# Nanobody design against a Thermotogae cysteine methyltransferase

Target, cysteine methyltransferase from Thermotogae: MGGKSSLYKRIYETVRRVPRGKVATYGQIANIVGCTPRMVGFALAALKADDVPWHRIVNSKGTISLKDSDWGVIQRQMLEDEGIEFNEKKIDLARFGWQGDEY

Starting nanobody, numbered sequentially along the chain: DVQLVESGGGLVQPGGSLRLSCAASESISSIILMAWYRQGPGEQRELVAVIVSDELTYYADSVKGRFTISRDNAKNMVYLLMSNLRPEDTAVYYCNRRNRDPWGQGTQVTVSS

Predicted structure:
């Protein structure tokens, strides 16, 4: 768990930086940390920290990966409460995508 | 880790009311969401209600209009107010975050005439 524990901590720290009202993709987080989008997904599935805004992470299409579950519905509601707009199931990443730590 | 302890269960008649409490060992003000689940005899644990904030809640269809989830960050408490209880609400009720180990002992609610 040593290497994965350190990787997961870096993923969580990066996700914590996604501000209210913005989203990031799994790939965007992976590029910042230096890992794969699948590793970001595993880390969020194993999440134990209570203050990581996992709900702000969406796939590269701007859609919720937890499709067809209670948690997908909850994730959408959380994002809408933050002012994010959906066109059917899709978020406009040009409008709502996080730009990182200001370049 | 924040420990969560459920209480307030009991035996009630159909149509009755109970308020369940979930006491947290540490501050919950930074916890993004809290939830109640339940597990009936021989059944899988199911999500009952979620609270993100005072203005953002979610309820399973089977309990909508009858149950109200609330949280008091100052007291580190989460509540489930259950009204118009039915026999099918009989279950052990658990407080948690998003489906996260470990689970508490739960609190038994039994709705029986």

All structures and outcomes here were computed, and none was confirmed by experiment.

## CDR2 at the target helix and CDR1 at the Asp50 loop

The first mutant changed binder Tyr58 to Leu. This CDR2 tyrosine had hydrogen-bonded to target Asp70 and rested against Asp70, Val73 and Ile74. The mutation was predicted to be damaging. Leucine touched only target Ile74 and Gln77, and binder Leu47 and Val50 lost contact with target Trp71. A broad ring probably covered this helix better.

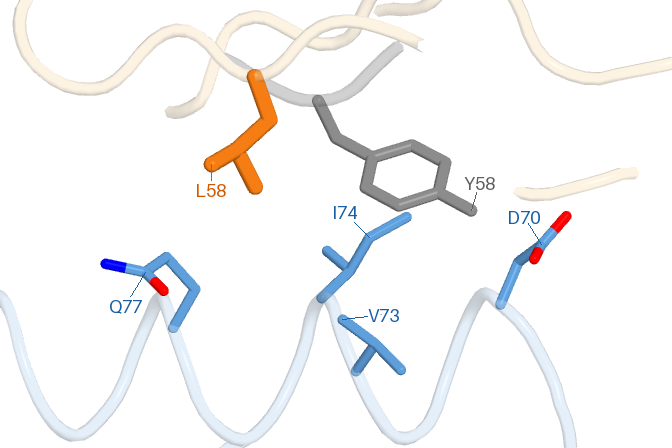
Tyr58 to Leu beside target Asp70, Val73, Ile74 and Gln77, with the old side chain gray, the new one orange and target residues blue. Here and below, any dashes link polar atoms that lie close in one sampled model; the text goes by what most predictions agree on, which may be fewer bonds.

Ser30 to Thr and Ile31 to Leu came together in CDR1, where the serine had grazed target Asp50 and Asp51 and the isoleucine had leaned on Asp50. The pair was predicted to be tolerated, with no gain, and was not kept. Leu31 preserved the Asp50 contact and Thr30 made no lasting one, suggesting some freedom at this edge.

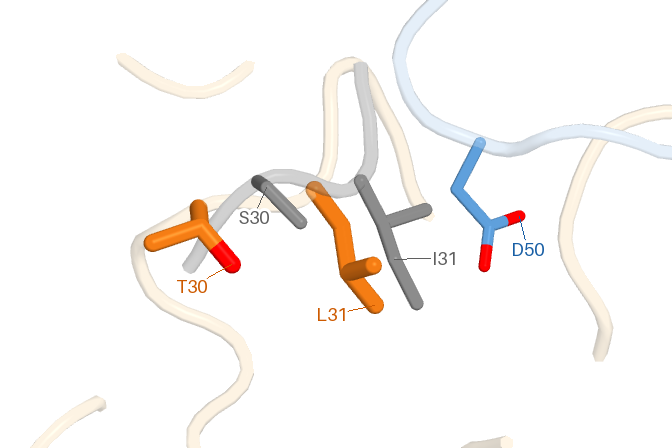
Ser30 to Thr and Ile31 to Leu near target Asp50.

Binder Ile32 to Tyr altered a residue that lay along target Asp51, Val52 and Pro53 and shared a main-chain hydrogen bond with Asp50. This was predicted to impair binding. Tyrosine met target His55 and Met78 instead, and the hydrogen bond disappeared. The ring probably could not sit close enough to the loop for the backbones to pair.

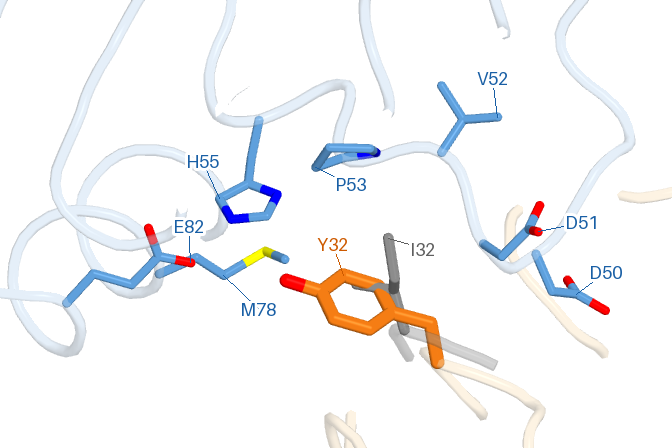
Ile32 to Tyr with the target's Asp50–Pro53 loop, His55 and Met78.

## Around target Met78

In CDR2, Val52 to Arg replaced a compact side chain touching target Met78. The prediction was strongly damaging. Arginine retained that contact and formed a salt bridge with target Asp81, but binder Leu56 lost target Gln77 and Met78. Its bulk seemed to cost more than the charge pair returned.

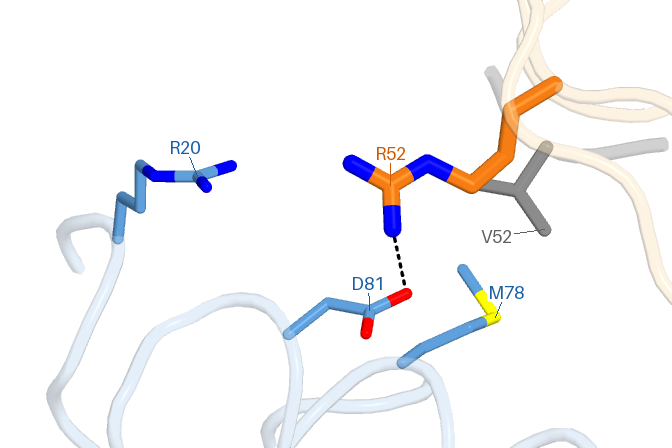
Val52 to Arg near target Arg20, Met78 and Asp81.

The next mutant took binder Leu33 to Tyr, at a CDR1 position in contact with target Trp71 and Met78. It was predicted to be harmful. Tyrosine kept Met78 but traded Trp71 for Asp50. Although binder Tyr37 gained a hydrogen bond to target Trp71, binder Ile32 lost its backbone pairing with Asp50, bonding to it differently. The larger side chain likely displaced CDR1.

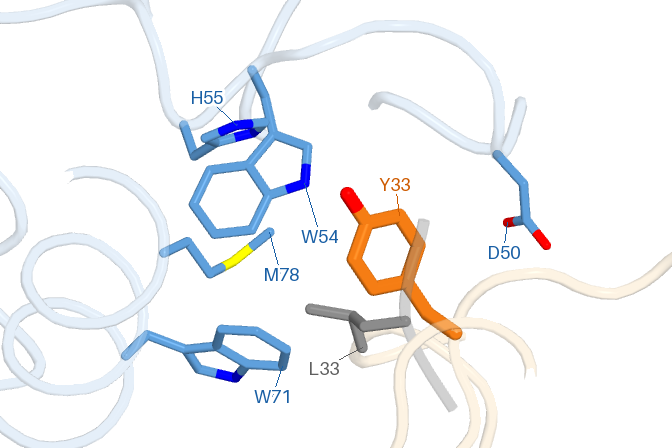
Leu33 to Tyr among target Asp50, Trp54, Trp71 and Met78.

Binder Val52 to Trp returned to the valine beside target Met78. This mutation was predicted to be highly damaging. The complex could not be modelled reliably, leaving no contacts to interpret, though the result with arginine also suggested limited room here.

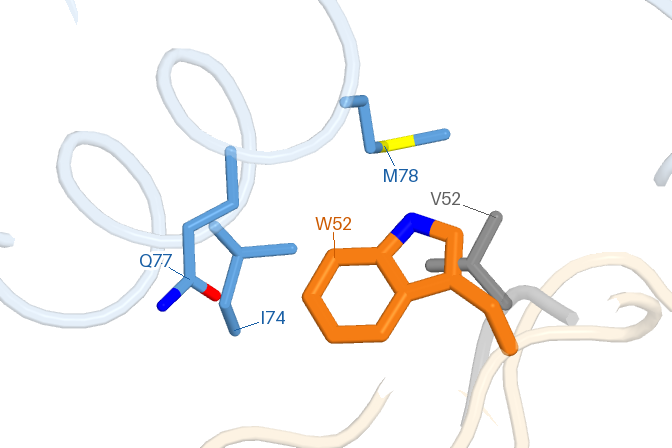
Val52 to Trp with target Ile74, Gln77 and Met78.

## CDR2 from target Asp70 to Asp81

Binder Tyr58 to Asn put a small amide in place of the ring that contacted target Asp70, Val73 and Ile74. Binding was predicted to suffer. Asparagine touched Ile74 and hydrogen-bonded to target Gln77 but, like leucine, left Asp70 and Val73. The new bond apparently could not replace the ring's coverage.

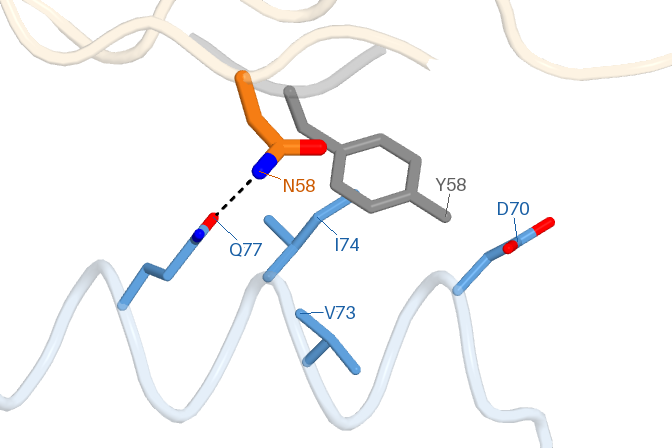
Tyr58 to Asn beside target Asp70, Val73, Ile74 and Gln77.

Leu56 to Ala shortened a CDR2 side chain that lay against target Gln77, Met78 and Asp81. The change was predicted to be harmful. Alanine only brushed Asp81, and binder Tyr58 lost target Asp70 and Val73, despite a new salt bridge between binder Asp54 and target Arg20. A methyl group was probably too small to seat CDR2 on the helix.

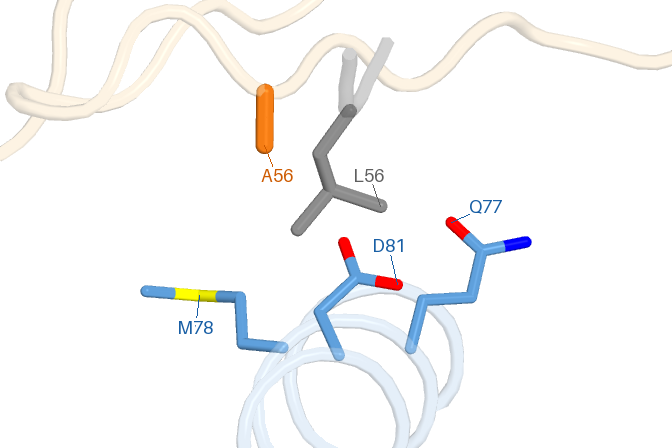
Leu56 to Ala facing target Gln77, Met78 and Asp81.

Another mutant changed binder Leu56 to Val, at the same contact with target Gln77, Met78 and Asp81. It was predicted to improve binding and became the baseline. Valine reached the same residues, so the contacts alone did not explain the gain. Its shorter, less flexible side chain may have fitted more snugly.

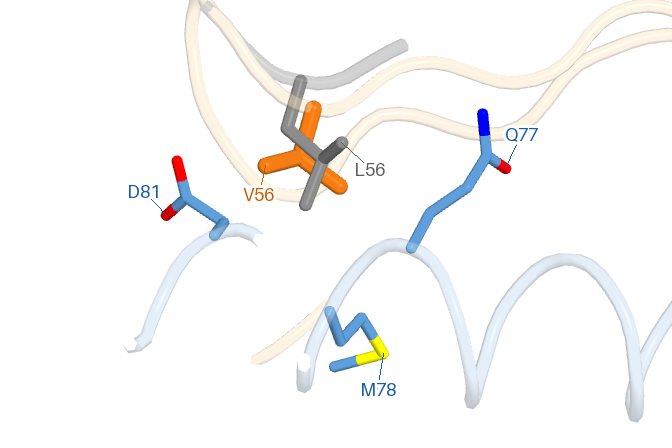
Leu56 to Val facing target Gln77, Met78 and Asp81.

## The target's tryptophans and Asp81

Binder Ile32 to Val and Leu33 to Phe were combined. In the new baseline, Ile32 held the target's Asp50–Pro53 loop and Leu33 touched target Trp54 and Trp71. The pair was predicted to be severely damaging. Phenylalanine added Met78, but Val32 touched only Asp50, without the backbone bond, and binder Val56 came away from the helix. Neither mutation could be blamed individually.

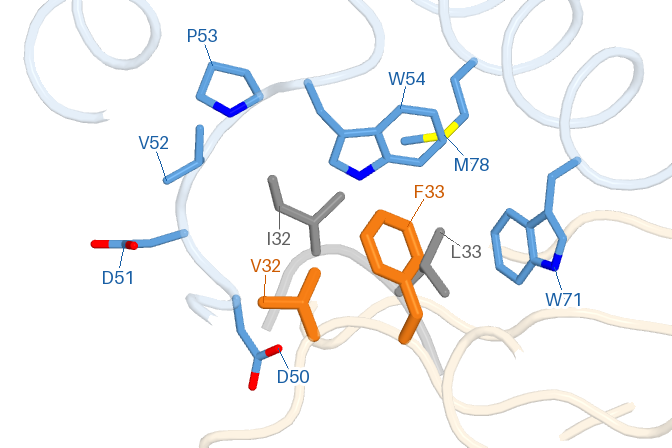
Ile32 to Val and Leu33 to Phe with the target's Asp50–Pro53 loop, Trp54, Trp71 and Met78.

Binder Val56 to Ile added a carbon to the side chain resting on target Gln77, Met78 and Asp81. This was predicted to impair binding sharply. Isoleucine retained only Asp81. Since leucine had fitted better, shape seemed to matter as much as size.

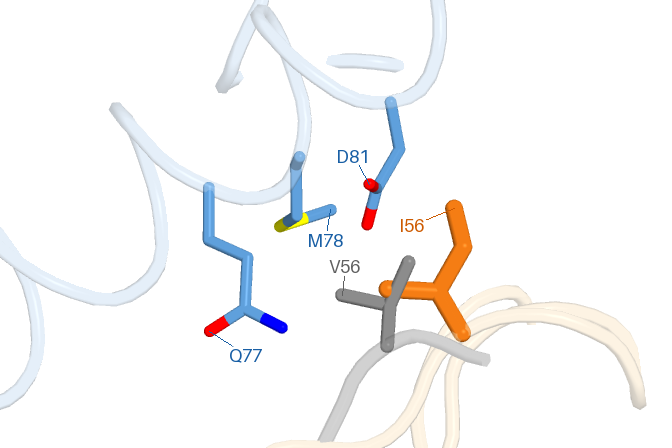
Val56 to Ile facing target Gln77, Met78 and Asp81.

Binder Leu33 to Val trimmed the residue next to target Trp54 and Trp71. On this baseline, the mutation was predicted to be damaging. Valine touched Trp71 and Met78 but not Trp54, perhaps lacking the reach in this arrangement.

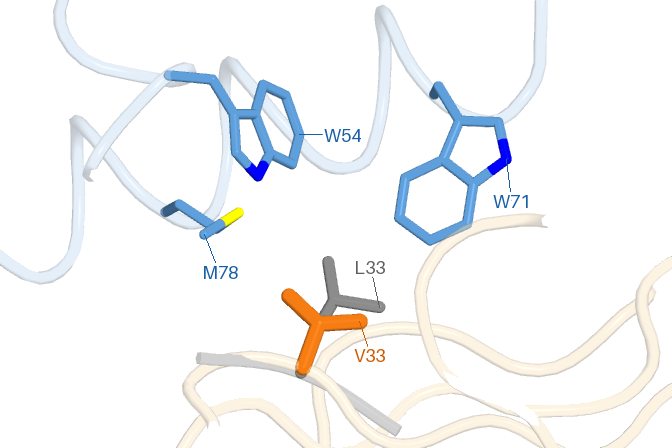
Leu33 to Val near target Trp54, Trp71 and Met78.

Glu55 to Arg reversed the charge of a CDR2 residue that made only marginal contact with target Asp81. The reversal was predicted to be harmful. Arginine formed a salt bridge with Asp81 but also approached target Arg20, while binder Val56 lost target Met78. Repulsion and poorer packing may have outweighed the attraction.

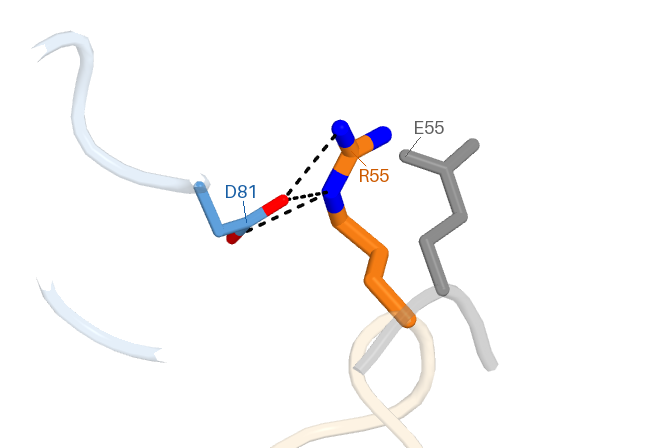
Glu55 to Arg beside target Asp81.

## The helix face and its Trp71 side

Binder Tyr58 to Phe removed the hydroxyl from the residue that hydrogen-bonded to target Asp70 and covered Val73 and Ile74. The mutation was predicted to be harmless but no better, so tyrosine stayed. Phenylalanine kept the packing without the hydrogen bond, implying that the ring did most of the work.

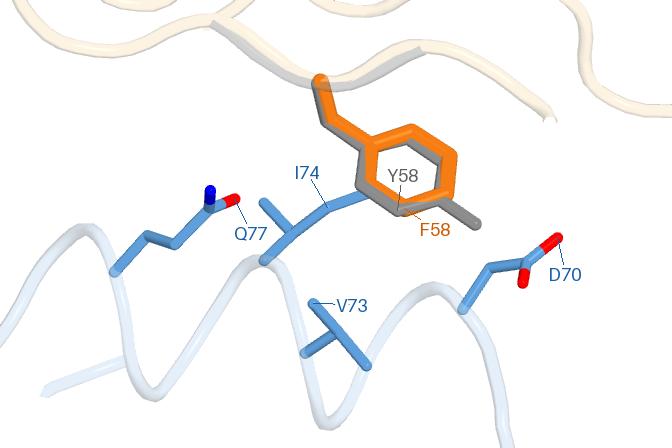
Tyr58 to Phe beside target Asp70, Val73, Ile74 and Gln77.

With binder Leu33 to Trp, an indole replaced the leucine against target Trp54 and Trp71. This was predicted to be very harmful. No trustworthy model of the complex emerged, but crowding would be consistent with the other aromatic mutants here.

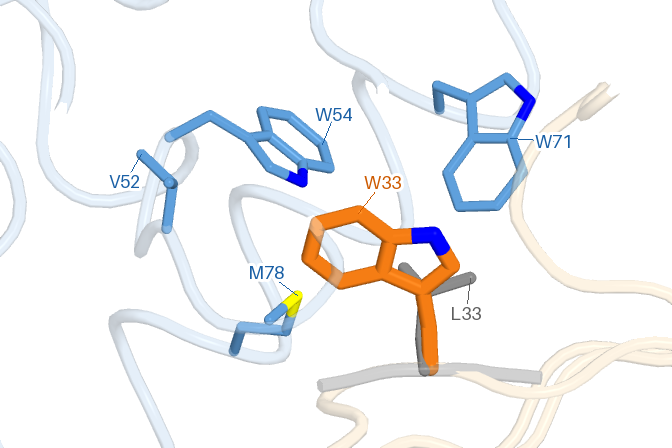
Leu33 to Trp among target Val52, Trp54, Trp71 and Met78.

Thr57 to Ile changed a CDR2 residue whose backbone hydrogen-bonded to target Gln77. The predicted effect was heavily damaging. Isoleucine touched target Ile74 and Gln77, but the hydrogen bond vanished and binder Val56 lost Gln77 and Met78. Accommodating the larger side chain probably shifted the backbone.

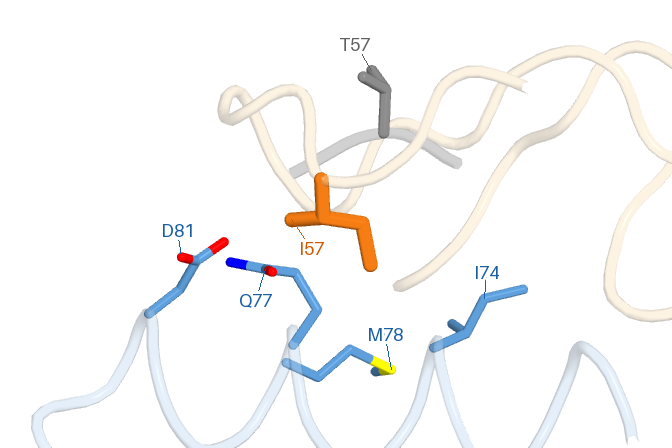
Thr57 to Ile along target Ile74, Gln77, Met78 and Asp81.

Binder Leu33 to Ile moved the branch point of the side chain contacting target Trp54 and Trp71. It was predicted to impair binding. Isoleucine kept both and added Met78, yet binder Val56 lost Met78 and binder Ile32 lost target Val52. In this setting, branching near the backbone may have disturbed the surrounding fit.

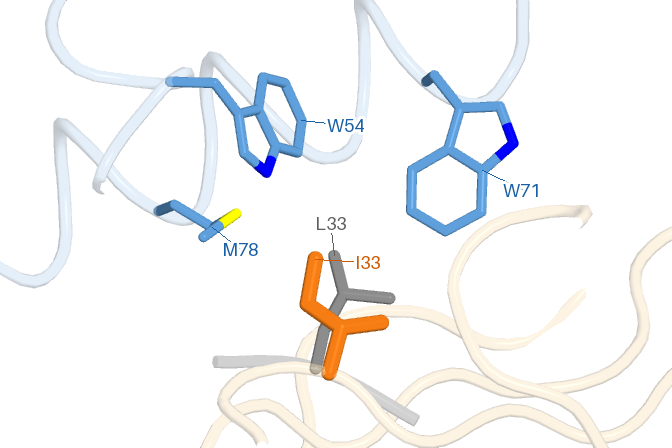
Leu33 to Ile near target Trp54, Trp71 and Met78.

## Target Met78 and its neighbours

Binder Val52 to Ser made the residue touching target Met78 smaller and polar. The mutation was predicted to be advantageous and joined Val56 in the baseline. Serine still touched Met78, and binder Asp54 gained a salt bridge with target Arg20, although it also neared the like charges of Asp81 and Glu82. Less bulk may have let CDR2 settle closer.

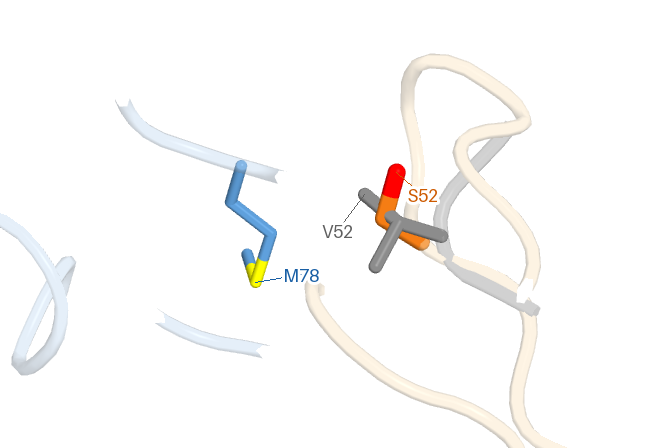
Val52 to Ser beside target Met78.

Binder Leu33 to Val was then paired with Tyr58 to Trp. Leu33 now touched target Trp54, Trp71 and Met78, while Tyr58 still covered Asp70, Val73 and Ile74 and hydrogen-bonded to Asp70. The combination was predicted to be helpful, and both mutations were kept. The new residues retained those packing partners without the hydrogen bond. Binder Ile32 gained target Trp54, and binder Leu47 lost target Asp70. Val33 had been unfavorable alone on the earlier baseline, so its fit may have depended on Ser52 or Trp58. Neither mutation in the pair could be credited separately.

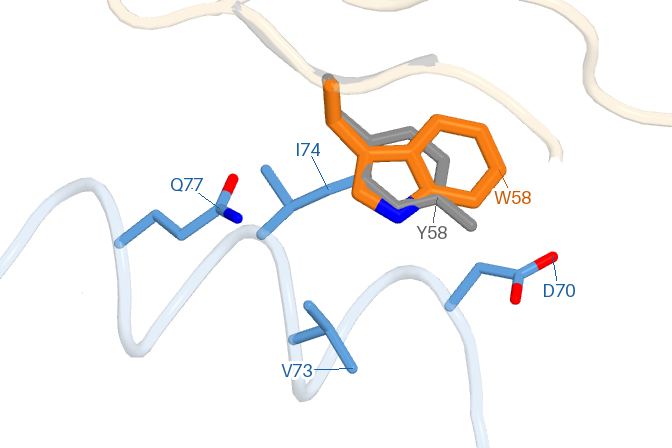
Tyr58 to Trp beside target Asp70, Val73, Ile74 and Gln77.

## What the target asks of a binder

The best design carried Val33, Ser52, Val56 and Trp58. It was predicted to bind far better than the starting nanobody, with a confidently modelled interface.

Final sequence: DVQLVESGGGLVQPGGSLRLSCAASESISSIIVMAWYRQGPGEQRELVAVISSDEVTWYADSVKGRFTISRDNAKNMVYLLMSNLRPEDTAVYYCNRRNRDPWGQGTQVTVSS

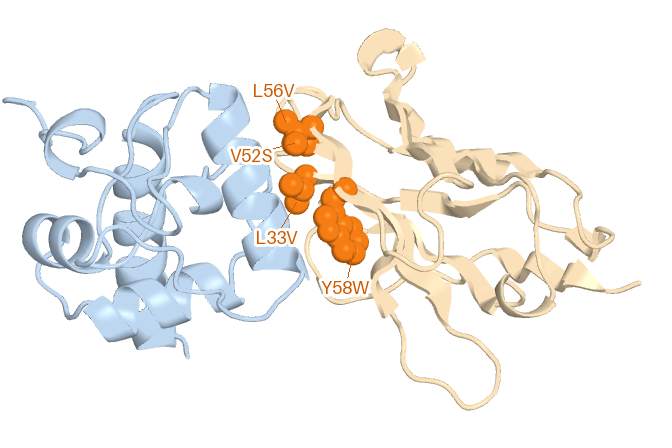
The final complex, with the target pale blue, the binder pale orange and the side chains that differ from the start shown as orange spheres.

Along the target's Asp70–Asp81 helix, the predictions favored an aromatic ring at binder position 58, with or without a hydrogen bond to Asp70. They preferred valine at 56, a small residue such as serine at 52, and threonine over isoleucine at 57.

In CDR1, they favored keeping Ile32, with its backbone paired to target Asp50. Position 33 suited an aliphatic side chain against target Trp54, Trp71 and Met78: leucine in the earlier designs, or valine alongside Ser52 and Trp58. Positions 30 and 31 accepted a conservative pair of changes.

Other modelled contacts were never tested by mutation. Binder Arg97 and Arg100 formed salt bridges with target Asp50, binder Asp54 paired with target Arg20, and binder Leu47, Val50 and Arg98 lay against target Trp71.

The predictions disfavored aromatics at binder positions 32 and 33, isoleucine at 33 or 56, alanine at 56, bulk at 52, and loss of the ring at 58. Arginine at 52 or 55 also fared poorly despite reaching target Asp81. Overall, close packing that left neighbouring contacts intact appeared to matter more than an added salt bridge or hydrogen bond.